Nanobody mutations at a helix, loop and strand of a mycobacterial monooxygenase

Arginines, acidic groups and small hydrophobic patches lie close together at this site on the antibiotic biosynthesis monooxygenase from Mycobacterium. The chemical problem for a nanobody is to cover the nonpolar surface while compensating any polar group that loses its water. All structures and binding effects described here come from calculation, not measurement.

Target sequence: MPVTVILELKLKPESVPAAREVMGRALQVTRAFDGNLRTDVLVDEDDEAHWIIYELWDTVEHDEAYRAFRAGEGKLTELPPLLAAPPVKTRYITSDI

Starting nanobody: QVQLVESGGGLVQAGDSLRLSCAASGLTSDVLALGWFRQAPGREREFVASILWFDGSTYGTDSVKGRFAISRDNAKNTMYLQMNSLKPEDTAVYYCAAKNISRTGLLTYYWGQGTQVTVSS

Structure prediction before any mutation:
């Protein structure tokens, strides 16, 4: 039962280069984490400081294990100073429509 | 073409150690991690441990934490699983796996043939 996670990031414009570096390293870990089926960085074509991180996880349990990692030993302490607003995380199930 | 060959399985008693090896060939920059999974009879295949290929960091499932250690020899493209303090519940076929990113961004595994580990009480 795969789940999709959408993470919306609004970056400080001057921090975009630093965010590319921080997230590039972080997402290598995300893509290697058990149960990650894909992870894409989508950049708003009209605002390079507005990103969507699209994540597909094999199960909700895999997503929750990954989030626990990021809440603890895998915490991304370099990311919050680069943000203009708190991240927004939403989880979806795939419809059969 | 990625090929993975496991070795080192066998029959041991509870409390014993074993070291599994996975000889990897055909690894490309698209391979993100190597790891071990196991499958006991009548159960789903489960993750055991992995090593991230780009920086060597390791991750393992809670049930083997402190008992199993994953490592690699980059010169030989070989990954190891050191299994200590083995328990009967560790009995399974152990599979080497390589996590790969496709051209479309989908993350999938290449699998080895498996090696049987049997731990008697």
């Amino acid at each position: 039962m795969p789940v999709t996670v959408i993470l919306e990031l609004k970056l400080k414009p001057e921090s975009v280069p630093a965010a590319r570096e921080v997230m590039g390293r972080a997402l290598q870990v995300t893509r290697a984490f058990d149960g990650n089926l894909r992870t894409d960085v989508l950049v708003d074509e009209d605002d390079e400081a507005h990103w969507i991180i699209y994540e597909l996880w094999d199960t909700v349990e895999h997503d929750e294990a990954y989030r626990a990692f990021r809440a603890g030993e895998g915490k991304l302490t370099e990311l919050p100073p680069l943000l203009a607003a708190p991240p927004v995380k939403t989880r979806y199930i795939t419809s059969d429509i | 073409q990625v090929q993975l060959v496991e070795s080192g399985g066998g029959l041991v008693q509870a409390g014993d150690s074993l070291r599994l090896s996975c000889a990897a060939s055909g690894l490309t920059s698209d391979v993100l991690a190597l790891g071990w999974f196991r499958q006991a009879p009548g159960r789903e295949r489960e993750f055991v441990a992995s090593i991230l290929w780009f920086d060597g960091s390791t991750y393992g499932t809670d049930s083997v934490k402190g008992r199993f250690a994953i490592s690699r020899d980059n010169a030989k493209n070989t990954m190891y699983l050191q299994m200590n303090s083995l328990k009967p519940e560790d009995t399974a076929v152990y599979y080497c796996a390589a996590k790969n990113i496709s051209r479309t961004g989908l993350l999938t595994y290449y699998w080895g043939q498996g090696t049987q580990v049997t731990v008697s009480s």

Numbering is sequential along each chain, with no antibody scheme applied. Each variant is built on and compared with the template, the best design up to that point.

At the start, binder L32 in CDR1 and L52 and F54 in CDR2 lie against the target helix spanning Q28 to A32. Binder F47, Y59, K99 and Y109 gather around the following loop, and T104 and L107 in CDR3 meet the target strand at L37 and R38.

L52I/L107T is predicted to bind more tightly and becomes the template. I52 keeps the leucine's contacts with target V29 and A32. T107 gives up nonpolar contact with target R31, N36 and R38, but retains the main-chain hydrogen bond to L37 and adds side-chain bonds to the backbone of N36 and L37. Nearby, binder Y59 now bonds to the backbone of target D34. A small hydroxyl group plausibly suits this exposed backbone, although the two mutations are not tested apart.

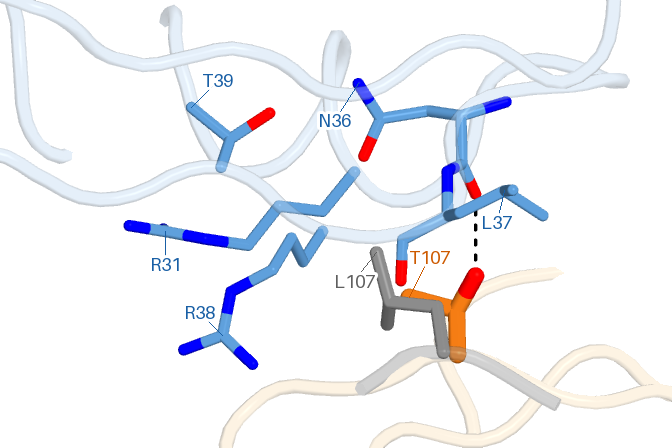
L107T beside target R31, N36, L37 and R38, with the old side chain gray, the new one orange and target residues blue. These views use one predicted model apiece and draw its polar contacts as dashes; only those that persist from model to model count as bonds in the text.

Y59E/K99R is strongly disfavored by the calculation, which finds no reliable placement for the nanobody. In the template, Y59 rests on target F33, and K99 in CDR3 hydrogen-bonds to the backbone of target R31, F33 and N36. Arginine keeps the charge, but its broad, flat end may not fit where a compact ammonium group does.

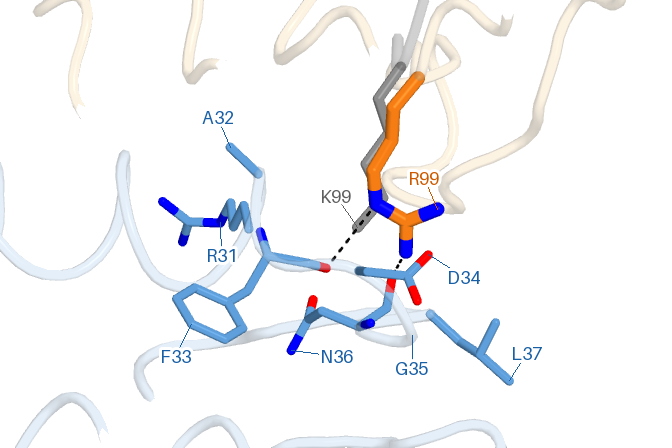
K99R with the target segment from R31 to L37.

F54I/L106W strengthens the modelled interaction and is carried forward. I54 stays against target Q28. In CDR3, L106 reaches only target R38, whereas the tryptophan spreads over L37, R38 and L56, so wider nonpolar coverage is a likely contributor. Binder I52 also picks up target F33, while a salt bridge from binder K65 to target E73 is lost.

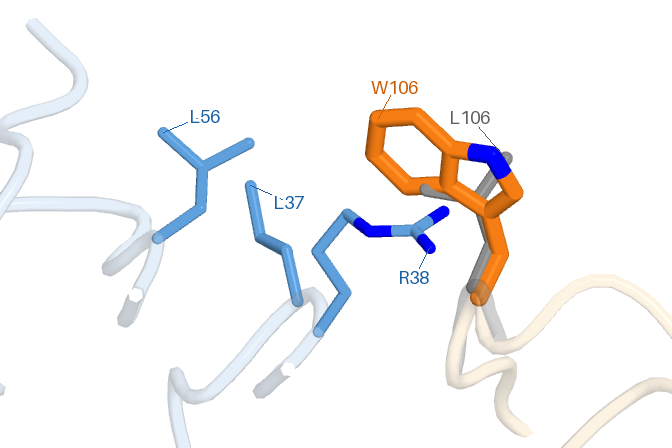
L106W with target L37, R38 and L56.

L32F/T104S is predicted to bind much more weakly, and the template stands. F32 meets target R31 and A32 just as the leucine does, S104 keeps the backbone hydrogen bond to target R38, and binder A33 gains contact with target A32. These contacts do not explain the loss.

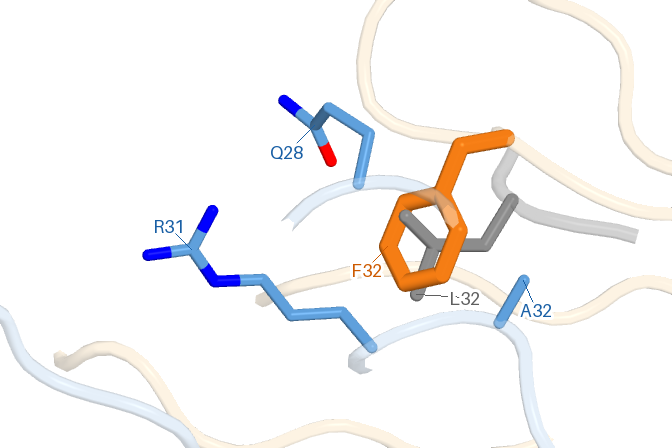
L32F with target Q28, R31 and A32.

A33R/Y59K/I101L/T107I is predicted to be highly damaging and gives no trustworthy model of the complex. Isoleucine lacks the hydroxyl through which T107 bonds to the target backbone, and lysine removes the ring at 59. Arginine also needs far more room than binder A33, which just grazes target A32. I101 is only marginally involved, but the causes cannot be separated.

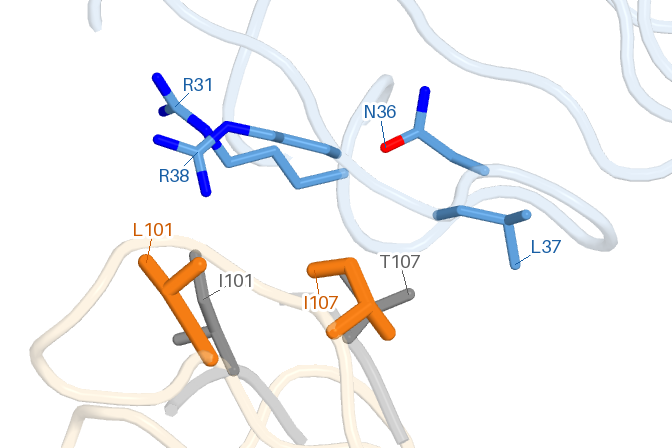
T107I and I101L with target R31, N36, L37 and R38.

With I54T/Y59R/T104Y/W106Q, the modelled interaction gets much weaker. R59 still touches target F33 and forms a salt bridge with E73, but loses the bond to D34. Q106 hardly reaches target L37 and R38 and leaves L56 altogether. T54 and Y104 keep their predecessors' contacts, while binder I52 loses target F33. The new ion pair apparently cannot offset these losses.

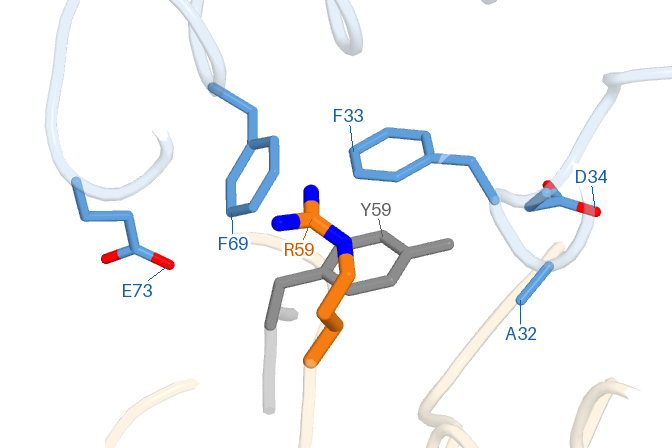
Y59R with target F33, D34, F69 and E73.

A33L/K99G is heavily disfavored, and the calculation cannot settle on a binding geometry. Glycine has no side chain to replace the hydrogen bonds from K99 to the target loop. Leucine at binder position 33 may also crowd the end of the helix.

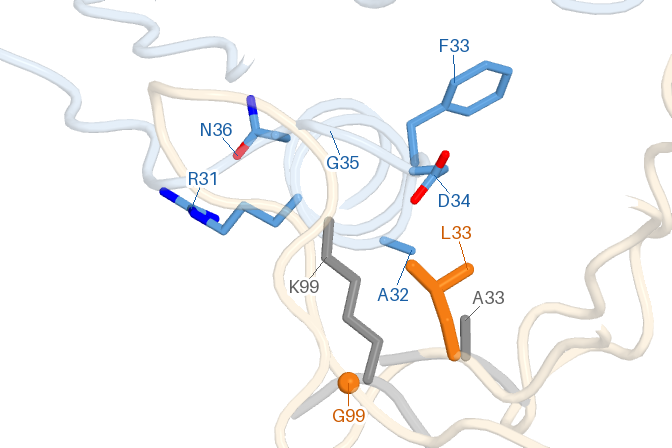
K99G and A33L, laid onto the template's pose, with target R31 to N36.

L32Y/I54V is predicted to bind far worse, again without a dependable pose. Valine trims the side chain facing target Q28, and tyrosine enlarges the one facing R31 and A32. Together with the L32F variant, this suggests that an aromatic ring suits binder position 32 poorly, though each comes with a second mutation.

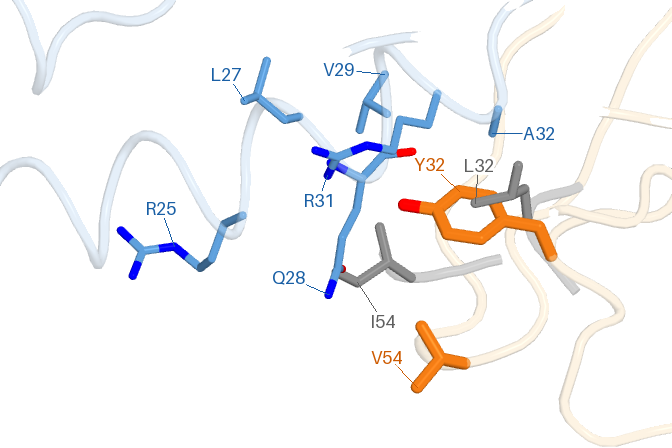
L32Y and I54V with the target helix, including Q28, R31 and A32.

For Y59V/T107W, predicted binding is much weaker and the nanobody's position is uncertain. Valine cannot reproduce the tyrosine's hydrogen bond to target D34. Tryptophan puts a large ring where threonine fits close to the backbone of target N36 and L37, which could disrupt the main-chain pairing.

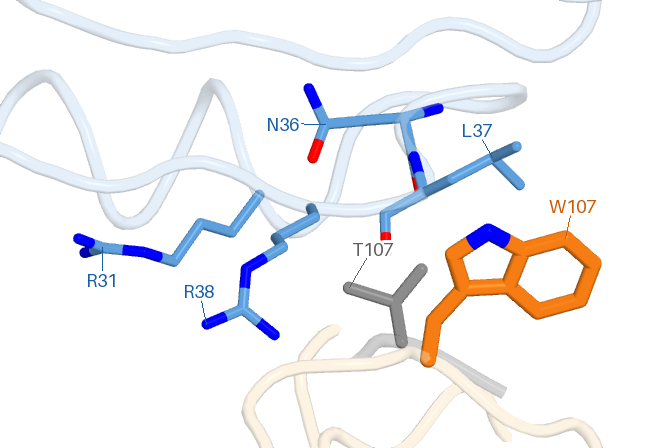
T107W with target R31, N36, L37 and R38.

Y59F/K99Q/G105A/W106L is predicted to be severely damaging, with no credible complex to inspect. The mutations remove the hydroxyl at 59, the charge at 99 and the large ring at 106, and add a methyl group beside the target strand at 105. Glutamine can donate hydrogen bonds, but a neutral amide probably holds a cluster of backbone carbonyls less well than lysine.

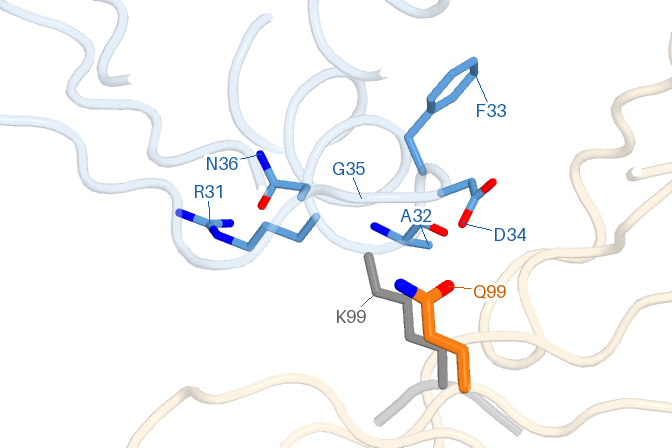
K99Q with target R31 to N36.

V31T/W53M/N100A/T104D is favored by the calculation and becomes the template. Binder positions 31, 53 and 100 make no lasting contact with the target before or after, and D104 keeps the same backbone hydrogen bond to target R38. The contacts therefore leave the gain unexplained. Altered loop shape or longer-range attraction to the target's arginines is possible, but no single mutation can be credited.

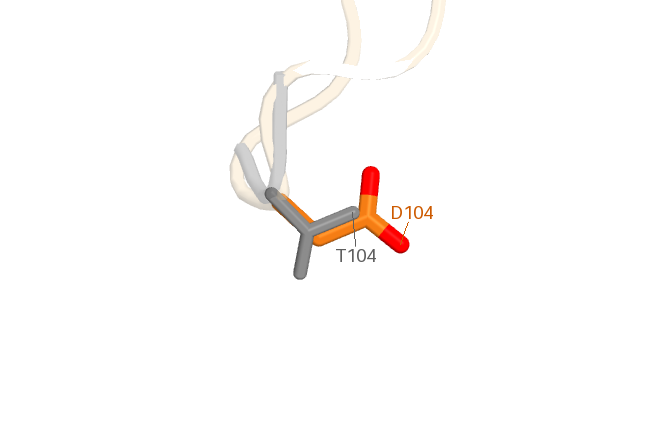
T104D, with no target residue close enough to be drawn.

L32G/Y59L/D104L/G105W makes the modelled interaction far weaker. G32 gives up nearly all contact with the helix. L59 touches target F33 and F69 but makes no bond to D34. L104 loses the backbone bond to target R38, W105 only brushes that residue, and binder W106 loses it as well. The added CDR3 bulk seems to unsettle the strand contacts, and a new contact between binder I101 and target R31 does not compensate.

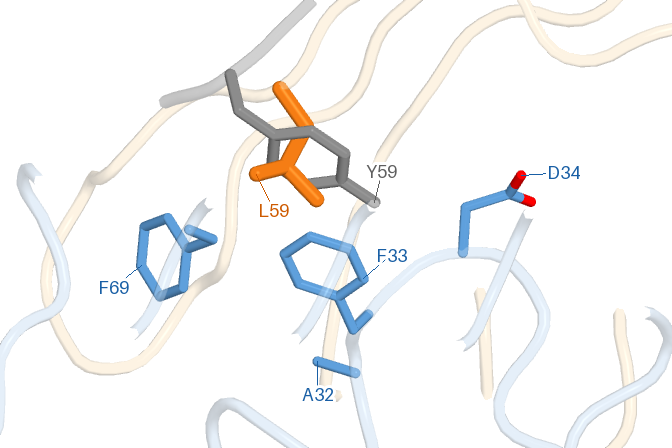
Y59L with target A32, F33, D34 and F69.

I101Q/G105D is predicted to bind more weakly. Q101 remains at the fringe, near target Q28 and R31. D105 brings a carboxylate close to that of target D40, where glycine has no side chain, so repulsion is the likeliest explanation.

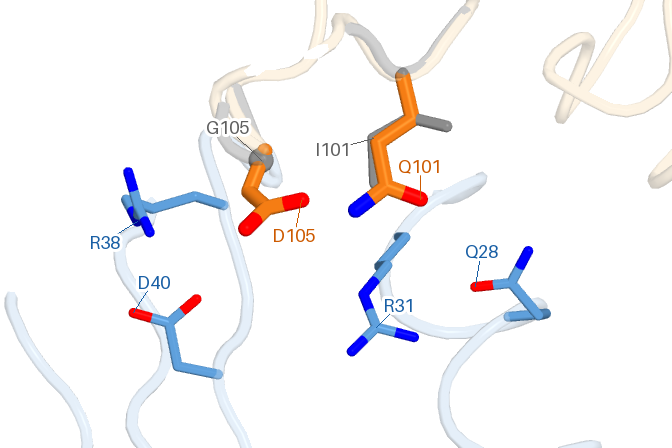
G105D and I101Q with target Q28, R31, R38 and D40.

I54F/W106L, which restores two starting residues, is disfavored by the calculation. F54 reaches target R25 as well as Q28, but L106 lets go of target L37 and L56, and binder I52 loses target F33. This mirrors the earlier gain and supports keeping I54 and W106 as a pair.

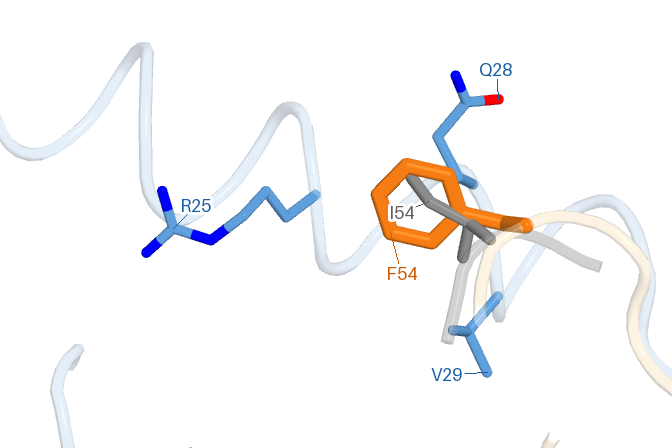
I54F with target R25, Q28 and V29.

S29D/I101L is predicted to be tolerated, with no clear gain, and is not carried forward. Binder position 29 stays clear of the target. L101 makes fuller contact with target R31 than isoleucine does, but this appears to count for little.

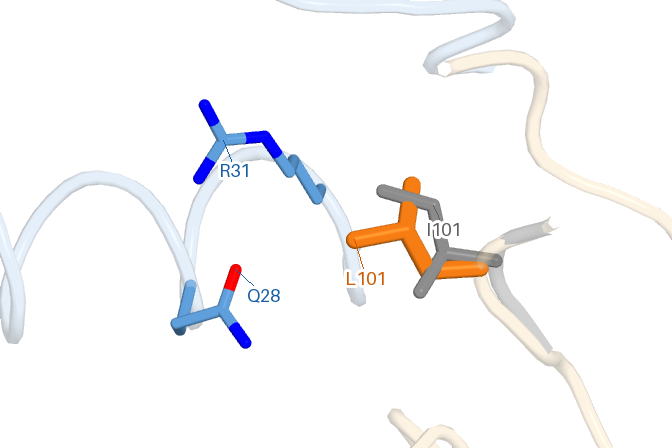
I101L with target Q28 and R31.

D30S/D55N leaves the modelled interaction essentially unchanged, so the template stays. Binder position 30 has no steady partner, and either residue at 55 only skims target V29. Neither negative charge seems to be needed.

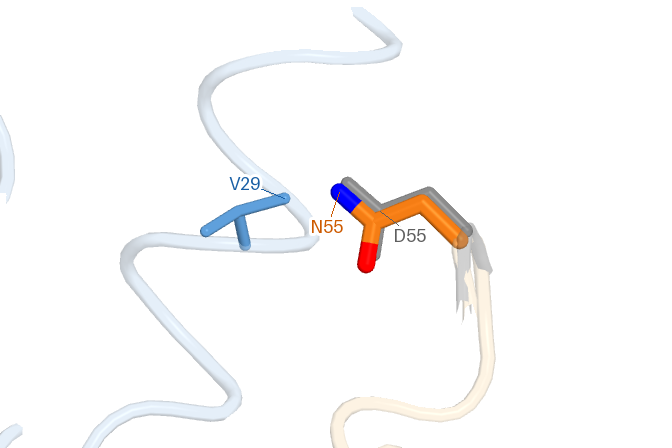
D55N with target V29.

T58I/Y59D/G105T/Y109L is predicted to bind worse. D59 preserves the contact with target F33 and the bond to the D34 backbone, and T105 gains hydrogen bonds to target R38 and D40. However, L109 loses the tyrosine's bond to target D34, binder F37 also leaves D34, and D104 loses its bond to target R38. I58 drops a faint contact with target E73. The new bonds apparently do not repay those given up.

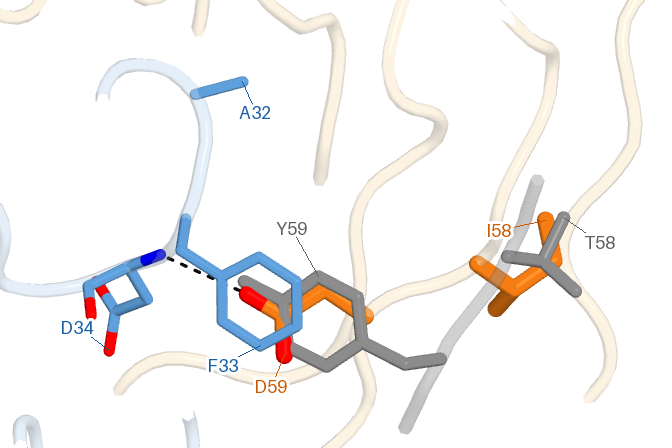
Y59D and T58I with target A32, F33 and D34.

D55E/I101V/W106Y/T107R is strongly disfavored by the calculation. R107 keeps the main-chain bond to target L37, but loses the threonine's side-chain bonds and brings a positive charge near target R31. Y106 covers target R38 and L56 but misses L37. E55 gains contact with target V29, while V101 loses its slight contact with R31 and binder I52 loses target F33. Repulsion and lost hydrogen bonds at 107 plausibly contribute.

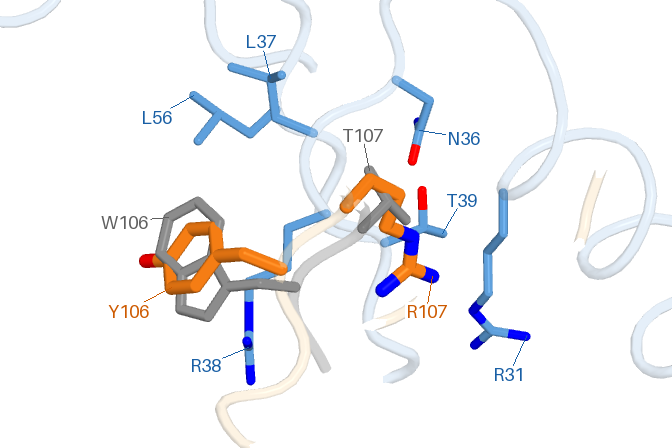
T107R and W106Y with target R31, N36, L37, R38 and L56.

S29D/S102L is predicted to bind about as well as the template and is not adopted. Neither position engages the target with either side chain, which fits the neutral result.

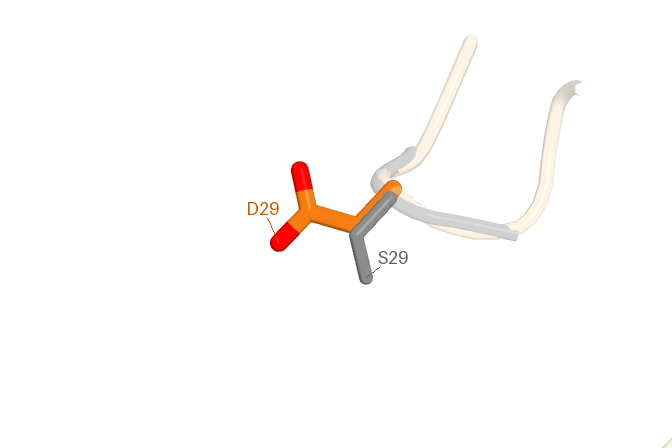
S29D, with no target residue close enough to be drawn.

The best design overall carries V31T/L52I/W53M/F54I/N100A/T104D/L106W/L107T. It has a confidently modelled interface and is predicted to bind far better than the starting nanobody.

Final nanobody: QVQLVESGGGLVQAGDSLRLSCAASGLTSDTLALGWFRQAPGREREFVASIIMIDGSTYGTDSVKGRFAISRDNAKNTMYLQMNSLKPEDTAVYYCAAKAISRDGWTTYYWGQGTQVTVSS

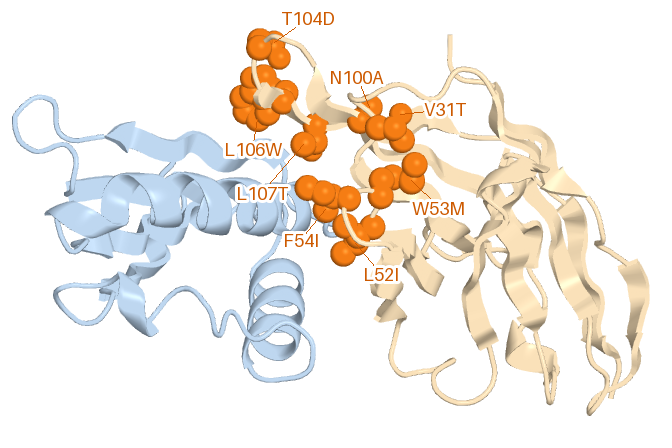
The final complex, with the target pale blue, the binder pale orange and side chains that differ from the start as orange spheres.

The predictions favor a binder that satisfies this target's exposed backbone and covers the nonpolar surface on either side. At the center, they favor lysine at 99 for the backbone of target R31, F33 and N36, and threonine at 107 for that of N36 and L37. Tyrosines at 59 and 109 supply hydrogen bonds around target D34, supported by framework F37 and F47, although aspartate at 59 can make similar contacts. Along the helix, the preference is for aliphatic L32, I52 and I54. On the strand, it is for tryptophan at 106 across target L37, R38 and L56, with glycine at 105 and the backbone of D104 bonded to target R38.

The calculations argue against replacing K99, putting an aromatic ring at 32, adding bulk at 33 or 107, and placing like charges near target R31 or D40. Because the mutations come in groups, these preferences are inferences about individual positions. Binder positions 29, 30 and 102 appear permissive, and an extra contact at the rim is not predicted to be worth the loss of the central ones.